# Nanobody side chains at a helix and strand of an ACT domain

The site on this ACT domain-containing protein from Alphaproteobacteria mixes several kinds of chemistry in a small area. A helix carries charged, amide and nonpolar side chains, then runs through a short loop into a strand with exposed backbone groups. A binder has to cover the nonpolar surface while finding partners for the polar groups it buries.

Target sequence: MTTFTPRPTTNDNFTSSVHYAVTADAHPGALPRVLELFARRGITPDLVKVSKYRSPAFTDDNLAIDIHVSGLSDQEQDIIRQNLAIQVTVQQVRDEVFIGRQKNRQNSPAKLVS

Starting nanobody (VHH) sequence: QVQLVESGGGVVQAGGSLRLSCAASGSIAGFDIAAWYRQAPGNVRRLVAAILIDSPVTNYEDSVRGRFTISRDNAENTVSLQMNSLKPEDTAIYYCNVGSSRNSRYGTASSWGQGTQVTVSS

A model of the two together, with the target as the first chain:
């Protein structure tokens, strides 16, 4: 049985983000299909990074797709992981939560932490 | 421990249809994906279609999209693959398996069944 601290959803002083690390075939449709999942759900990722690489153990190229998304509930995080993982071109999905301090908007233009 | 039994294969003419079935015995706890794979002679086993165990979300390999339909029957604890417009290229042994969205799809602990042969003659 694993114990974890529930992720805060929203409040004045905290934000959370999810990092999806996706390993996929270097298939021309892999990246577009991954990104379309977020578009269909009305989600604009905060950051997308893609690298193509060749694993020493395999002859085929792979993609490493890193996607960062803010504002997901625990349930939304699980649903998106499942939807990513079911794609035929996706070999593995890892997801990880980061909790950061929101910048304080009262200190315009010198923002410190919200 | 989960055991998976495939059935429904056979010989059919091109353009025909077959429906494969996969019955699971034992616990599927910890798995959230069910899938069909196929292996043609001299080739590796490849994913054909997948479905989430707890929702109707599906995905298909490009060559079968629009022809094959994966579905599950919660009352029978089975996963099925309806194969329409069959082509000789679909000839293979078909296997089902279960997996987890938290693990590598090909690295899940589920053992393979014996599969069910599908042969499509021209």
């Amino acid at each position: 049985m694993t114990t974890f601290t529930p992720r805060p959803t929203t409040n004045d002083n905290f934000t959370s983000s999810v990092h999806y690390a996706v390993t996929a075939d270097a298939h021309p449709g892999a990246l577009p299909r991954v990104l379309e999942l977020f578009a269909r759900r009305g989600i604009t990722p905060d950051l997308v990074k893609v690298s193509k690489y060749r694993s020493p153990a395999f002859t085929d190229d792979n993609l490493a797709i890193d996607i960062h998304v803010s504002g997901l509930s625990d349930q939304e995080q699980d649903i998106i992981r499942q939807n990513l993982a079911i794609q035929v071109t996706v070999q593995q999905v890892r997801d990880e939560v980061f909790i950061g301090r929101q910048k304080n908007r009262q200190n315009s233009p010198a923002k410190l932490v919200s | 421990q989960v055991q998976l039994v495939e059935s429904g294969g056979g010989v059919v003419q091109a353009g025909g249809s077959l429906r494969l079935s996969c019955a699971a015995s034992g616990s599927i706890a910890g798995f959230d994906i069910a899938a069909w794979y196929r292996q043609a002679p001299g080739n590796v086993r490849r994913l054909v279609a997948a479905i989430l165990i707890d929702s109707p979300v599906t995905n298909y390999e490009d060559s079968v999209r629009g022809r094959f339909t994966i579905s599950r029957d919660n009352a029978e604890n089975t996963v099925s693959l309806q194969m329409n417009s069959l082509k000789p290229e679909d000839t293979a042994i078909y296997y089902c398996n279960v997996g987890s969205s938290r693990n590598s799809r090909y690295g899940t602990a589920s053992s393979w069944g014996q599969g069910t042969q599908v042969t499509v003659s021209s």

All structures and changes in binding described here come from computation, not experiment. Residues are numbered sequentially along each chain, without an antibody numbering scheme. Each mutant carries one edit to the binder and is compared with the best design so far.

## Positions in CDR3 and CDR1

T108S removes a methyl group from the binder's Thr108, a CDR3 residue with no steady contact with the target. The mutant outperforms the starting design in silico. Ser108 has no steady contact either, so the interface offers no direct explanation, though an effect on the loop's conformation is possible. The edit is carried forward.

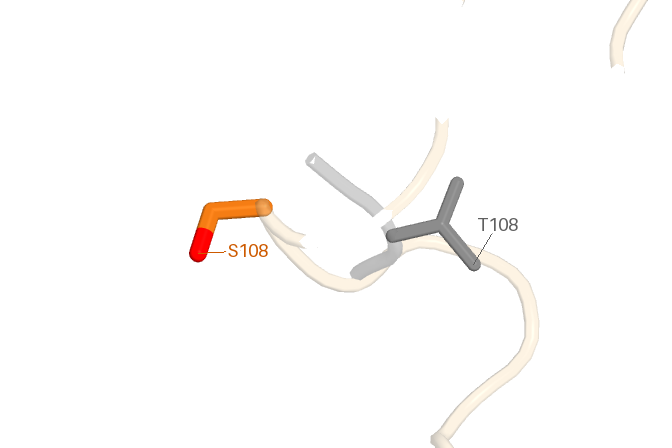
Close-up of T108S, with the old side chain in gray and the new one in orange; target residues, blue in these close-ups, are too distant to appear here. The close-ups each come from a single predicted structure, whose polar contacts are dashed; only those that persist from model to model count as bonds in the text.

A34M lengthens the binder's Ala34, a CDR1 residue that also lacks a lasting target contact. Predicted binding is essentially unchanged. Met34 likewise forms no steady contact, which suggests that the added bulk does little at the interface. Alanine is kept.

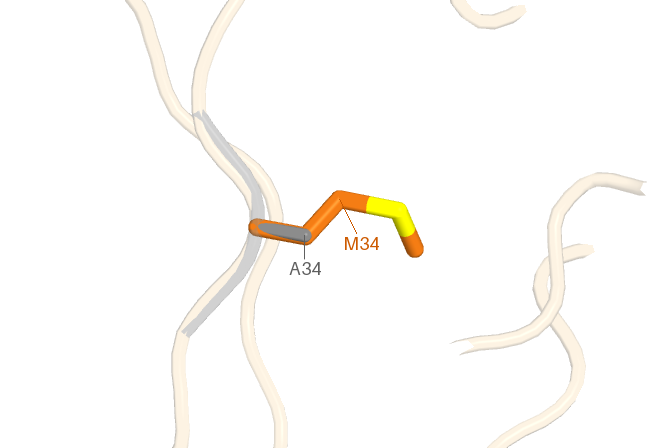
Close-up of A34M, with no target residue near enough to be drawn.

S101D places a carboxylate in CDR3, where the binder's Ser101 hydrogen-bonds to the target's Arg81 and lies against Arg81 and Gln82. The mutant is predicted to bind far more weakly, and serine stays. No reliable binding arrangement emerges. Although aspartate could in principle pair with Arg81, it may be too large to sit this close to the helix.

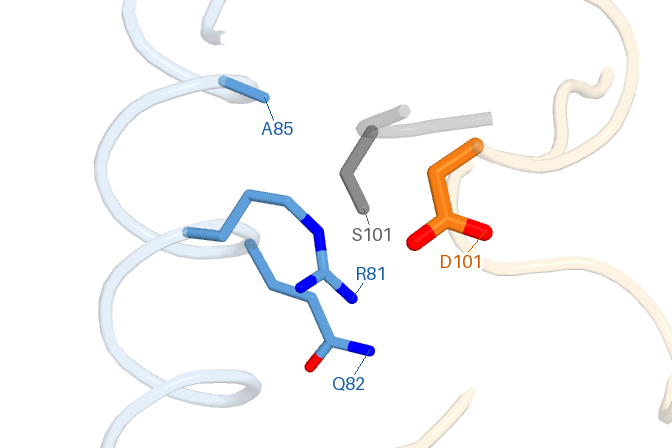
S101D laid onto the earlier design's pose, with target residues Arg81, Gln82 and Ala85.

S104M replaces the binder's Ser104, which in the best design so far rests against Gln92 of the target strand. This mutant underperforms by a wide margin in silico and is dropped. Met104 only grazes the target's Gln91 and Gln92, so a long nonpolar chain apparently finds little to grip on this polar stretch.

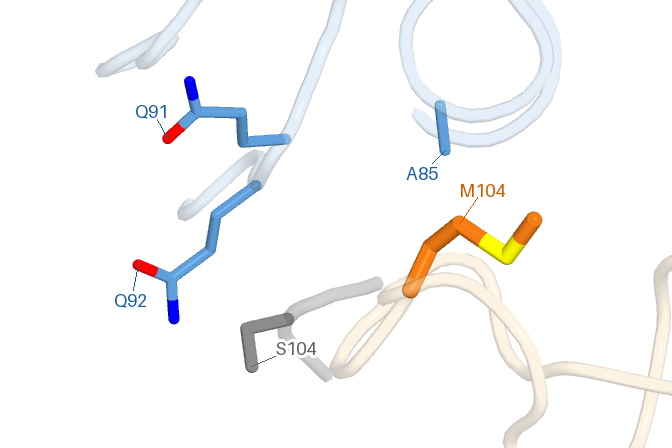
S104M beside target residues Ala85, Gln91 and Gln92.

## CDR2 and the target helix

L52M exchanges a branched side chain for a linear one at the binder's Leu52, which contacts the target's Gln82 and Ile86. Much weaker binding is predicted, and leucine is retained. Met52 touches the same residues, and the binder gains a hydrogen bond from Ser55 to target Gln82 and a contact from Val57 to target Asn83. However, binder Asp32 and Ser101 lose their hold on Gln82, and Ser104 leaves the target's Gln92. Methionine seems to shift the fit at the expense of CDR1 and CDR3.

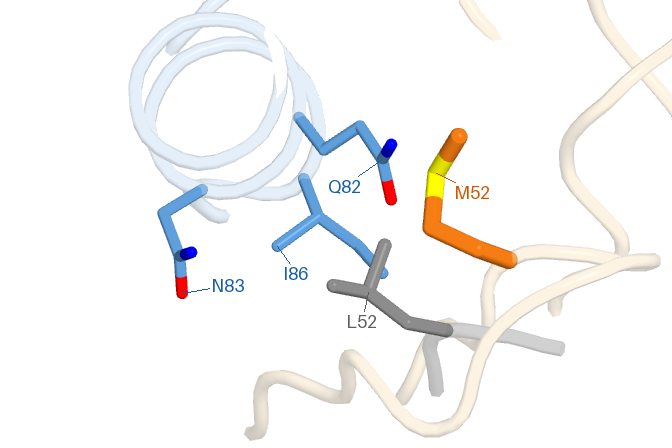
L52M with target residues Gln82, Asn83 and Ile86.

N59Y introduces an aromatic ring at the binder's Asn59, which sits against the target's Ile86 and Gln87, where helix turns into loop. In silico, the mutant underperforms severely and is set aside. Its position on the target is uncertain, plausibly because the ring needs more room than this turn provides.

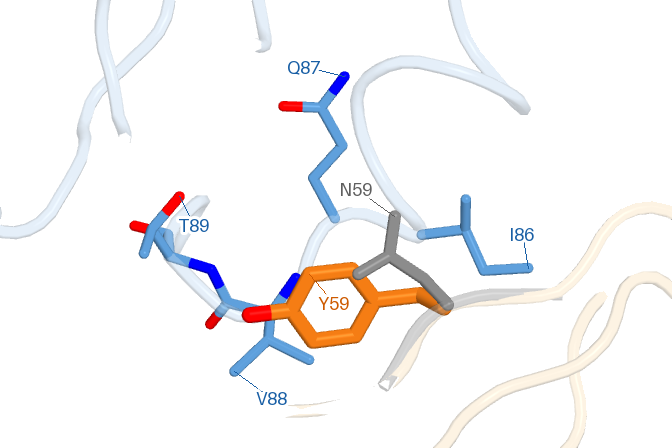
N59Y laid onto the earlier design's pose, with target residues Ile86, Gln87, Val88 and Thr89.

V57S makes the binder's Val57, another neighbor of target Ile86, smaller and polar. The mutant is predicted to bind much more weakly, so valine remains. The complex cannot be modelled with confidence. A likely reason is that serine withdraws nonpolar cover from Ile86 and offers a hydroxyl that isoleucine cannot hydrogen-bond with.

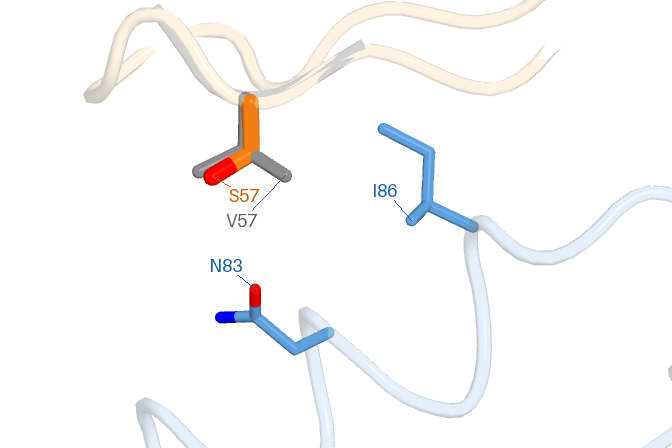
V57S laid onto the earlier design's pose, with target residues Asn83 and Ile86.

## The end of the helix and the adjoining strand

R105H alters the binder's Arg105 in CDR3. In the best design so far, this arginine hydrogen-bonds to the backbone of the target's Ala85, Gln87 and Val90, and it lies against Gln91, with which it also pairs backbone to backbone. The mutant underperforms heavily in silico and is not kept. His105 makes only faint contact with the target's Val90. Histidine probably lacks the reach and the spread of donors that let arginine engage several backbone carbonyls.

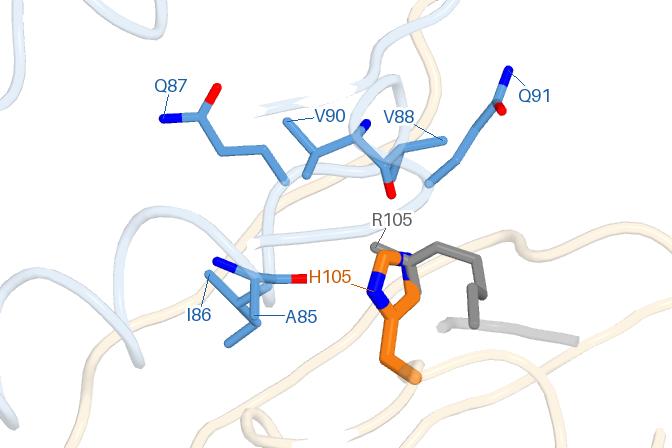
R105H with target residues Ala85, Ile86, Gln87, Val88, Val90 and Gln91.

A50I enlarges the binder's Ala50, a CDR2 residue in contact with target Ile86. Predicted binding is far weaker, and alanine stays. Ile50 still meets Ile86, and binder Asn59 gains a hydrogen bond to that residue's backbone. Yet the binder's Ile33, Asn59 and Arg105 lose their packing with the target's Ala85, Gln87 and Gln91, respectively. The extra bulk may push the helix away from its other partners.

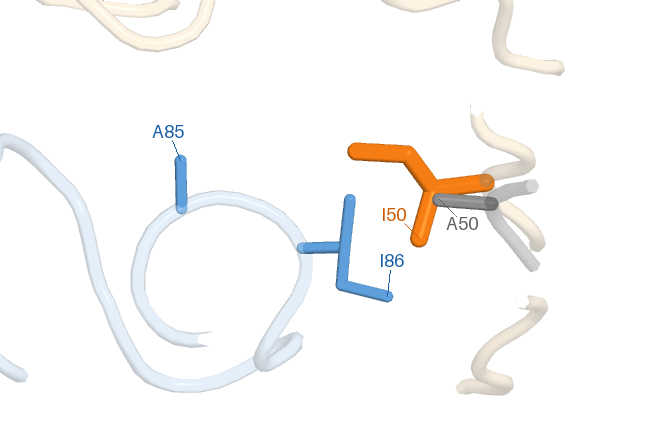
A50I next to target residues Ala85 and Ile86.

## CDR1 and CDR3 along the helix

S101Q puts a longer, neutral polar side chain in place of the binder's Ser101, the partner of target Arg81 and Gln82. The mutant is predicted to bind far more weakly and is discarded. It has no dependable placement on the target. Since glutamine is uncharged and can hydrogen-bond, size looks like a better explanation than charge.

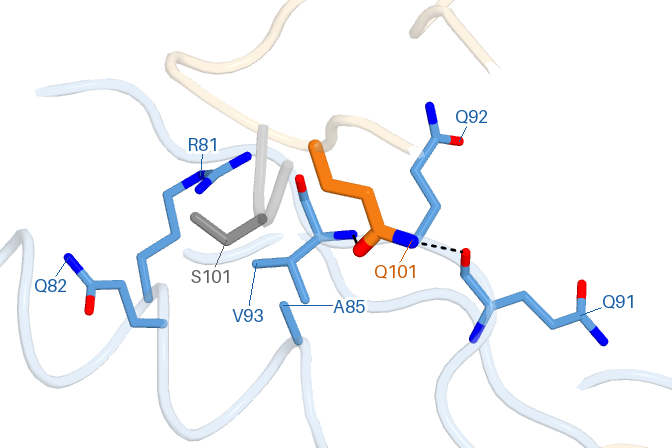
S101Q with target residues Arg81, Gln82, Ala85, Gln91, Gln92 and Val93.

D32Q lengthens and neutralizes the binder's Asp32, the CDR1 residue that hydrogen-bonds to target Gln82. It underperforms markedly in silico, so aspartate is kept. No well-defined complex results. Either the added length or the missing charge could disturb the bond to Gln82, and this mutant cannot separate the two.

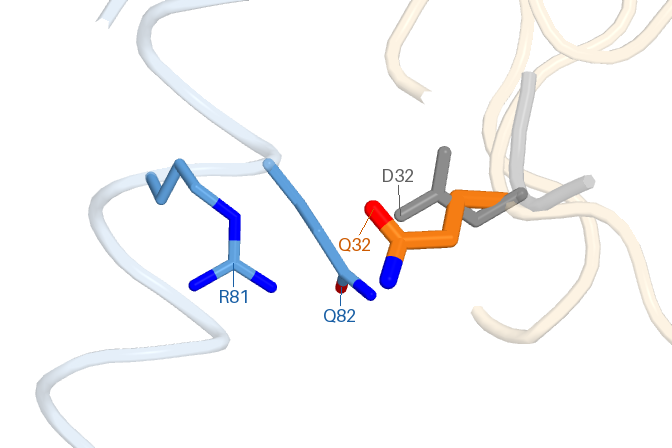
D32Q laid onto the earlier design's pose, with target residues Arg81 and Gln82.

S101V swaps the binder's Ser101, whose contacts are with target Arg81 and Gln82, for a compact nonpolar residue. The prediction is for much weaker binding, and the edit is dropped. The modelled orientation is unreliable. Valine has no hydroxyl to offer Arg81, and its branch may crowd the helix.

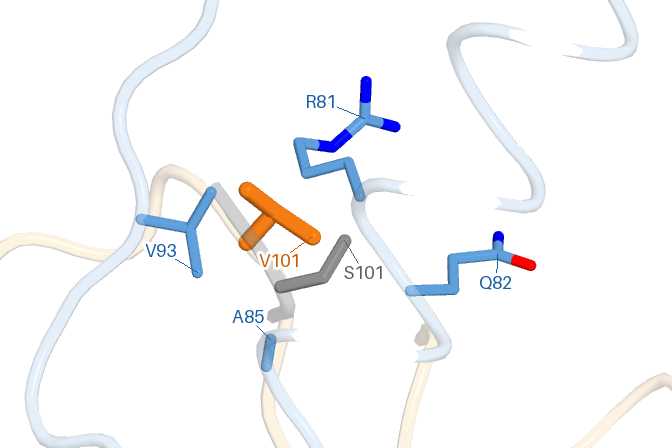
S101V laid onto the earlier design's pose, with target residues Arg81, Gln82, Ala85 and Val93.

S101Y moves the hydroxyl of the binder's Ser101 onto a large ring, at the position facing target Arg81 and Gln82. This mutant also underperforms greatly in silico, and serine remains. Again, no trustworthy binding mode appears. Acidic, amide, aliphatic and aromatic replacements are all larger than serine, so limited room is the simplest shared explanation.

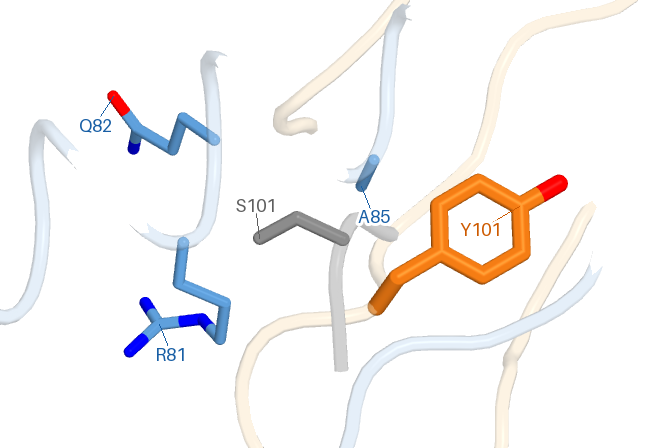
S101Y laid onto the earlier design's pose, with target residues Arg81, Gln82 and Ala85.

I33L moves a methyl branch in the binder's Ile33, which lies against target Ala85 from CDR1. The mutant is predicted to bind far more weakly and is not carried forward. Leu33 still touches Ala85, so the contacts do not account for the loss. Isoleucine's particular shape may help to position the loop.

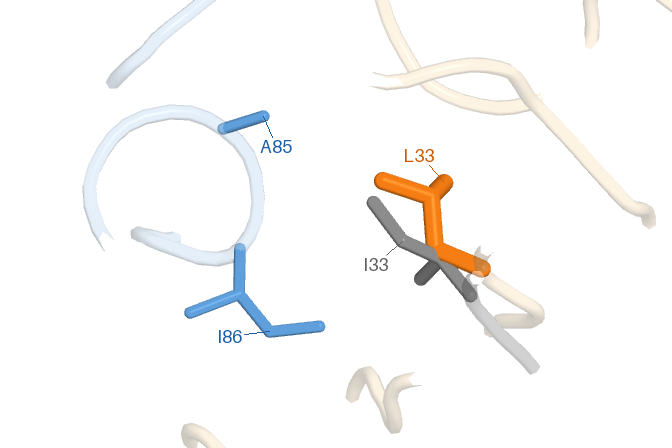
I33L with target residues Ala85 and Ile86.

D32N removes the charge from the binder's Asp32, the hydrogen-bond partner of target Gln82, while preserving its size. In silico it underperforms by a large margin, and aspartate stays. The binder's placement is again uncertain. Because both amides fare poorly, the carboxylate itself probably matters, perhaps as a stronger acceptor for Gln82 or through attraction to the target's nearby Arg81.

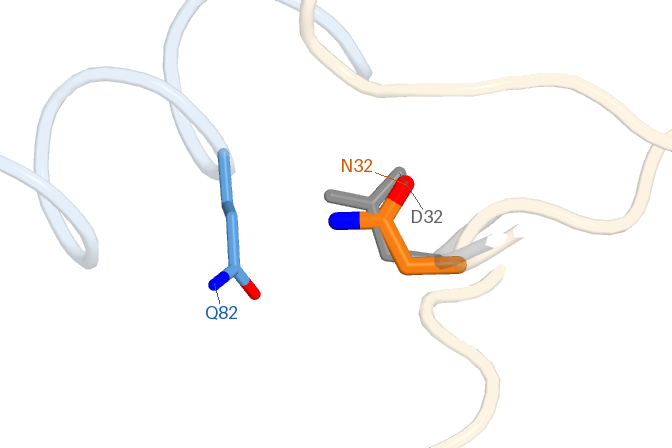
D32N with target residue Gln82.

## CDR3 and the target backbone

R105L substitutes a nonpolar side chain for the binder's Arg105, which bonds to the backbone of target Ala85, Gln87, Val90 and Gln91. Far weaker binding is predicted, and arginine is retained. No convincing complex is obtained. Leucine's side chain cannot donate hydrogen bonds, so it would likely leave the target's carbonyls without a partner.

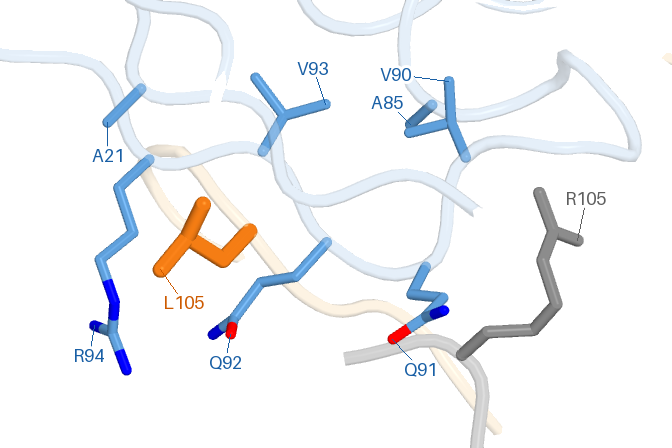
R105L laid onto the earlier design's pose, with target residues including Ala85, Val90, Gln91 and Gln92.

G99R adds a long, positively charged side chain at the binder's Gly99, a CDR3 position without steady target contact. The mutant is predicted to bind more tightly and becomes the best design so far. Arg99 hydrogen-bonds to the backbone of target Ala85. Binder Arg105 gives up its bonds to the target's Ala85 and Gln87 and forms a salt bridge with target Asp25, while binder Ser104 loses contact with target Gln92. The gain may come from sharing the work: Arg99 serves the end of the helix, where carbonyls suit a positive donor, freeing Arg105 to pair with an acid.

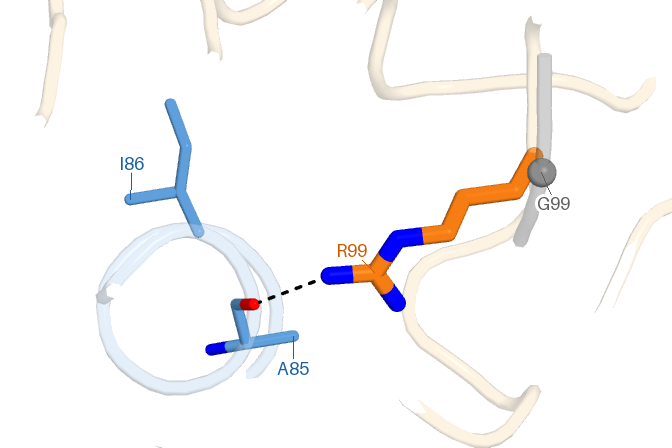
G99R with target residues Ala85 and Ile86.

R105S shortens the binder's Arg105, which now forms the salt bridge to target Asp25, bonds to the backbone of Val88 and Gln91, and rests against Gln91. The mutant underperforms sharply in silico and is rejected. Ser105 only brushes Gln91, and binder Asn59 loses a hydrogen bond to the backbone of target Val88. As with histidine and leucine, the likely cause is the loss of a long, charged donor, which Arg99 apparently cannot make up for.

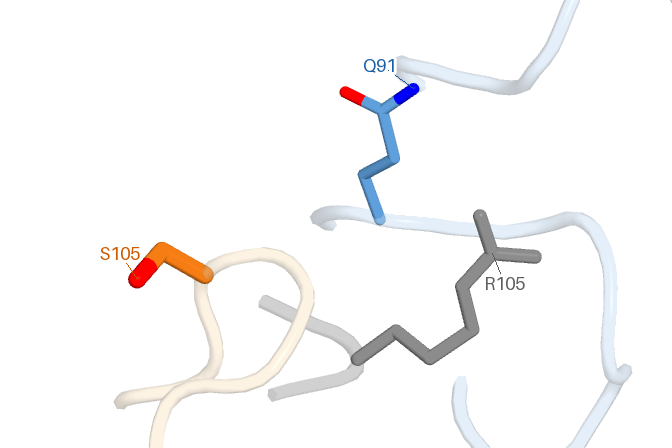
R105S near target residue Gln91, with the old binder laid onto the new pose.

## What the target wants from a binder

The best design overall carries T108S and G99R. It outperforms the starting nanobody in silico, and its interface is modelled with confidence.

Final sequence: QVQLVESGGGVVQAGGSLRLSCAASGSIAGFDIAAWYRQAPGNVRRLVAAILIDSPVTNYEDSVRGRFTISRDNAENTVSLQMNSLKPEDTAIYYCNVRSSRNSRYGSASSWGQGTQVTVSS

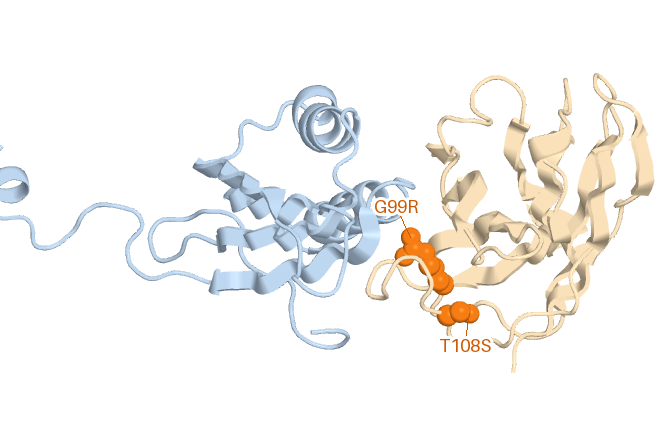
The whole final complex, with the target in pale blue, the binder in pale orange and the side chains that differ from the start as orange spheres.

The predictions favor closely fitted nonpolar side chains around the target's Ala85 and Ile86, supplied by the binder's Ile33, Ala50, Leu52 and Val57, with a compact Asn59 alongside. Toward the target's Arg81 and Gln82, they favor a carboxylate at binder position 32 and a small serine at 101. The target backbone from Ala85 to Gln91, together with Asp25, is best served by arginines at binder positions 99 and 105. Serine is preferred to threonine at 108, for reasons the contacts leave open.

The modelled interface also includes salt bridges from binder Arg102 to target Asp78 and Asp95 and from binder Asp62 to target Arg33, as well as packing between binder Leu47 and target Val88. No mutant tests their contribution.

The predictions argue against added bulk at binder positions 50, 59, 101 and 104, serine at 57, a neutral amide at 32, and shorter side chains at 105. Even conservative swaps at 33 and 52 are costly in silico, which suggests that this helix is sensitive to side-chain shape as well as chemical class.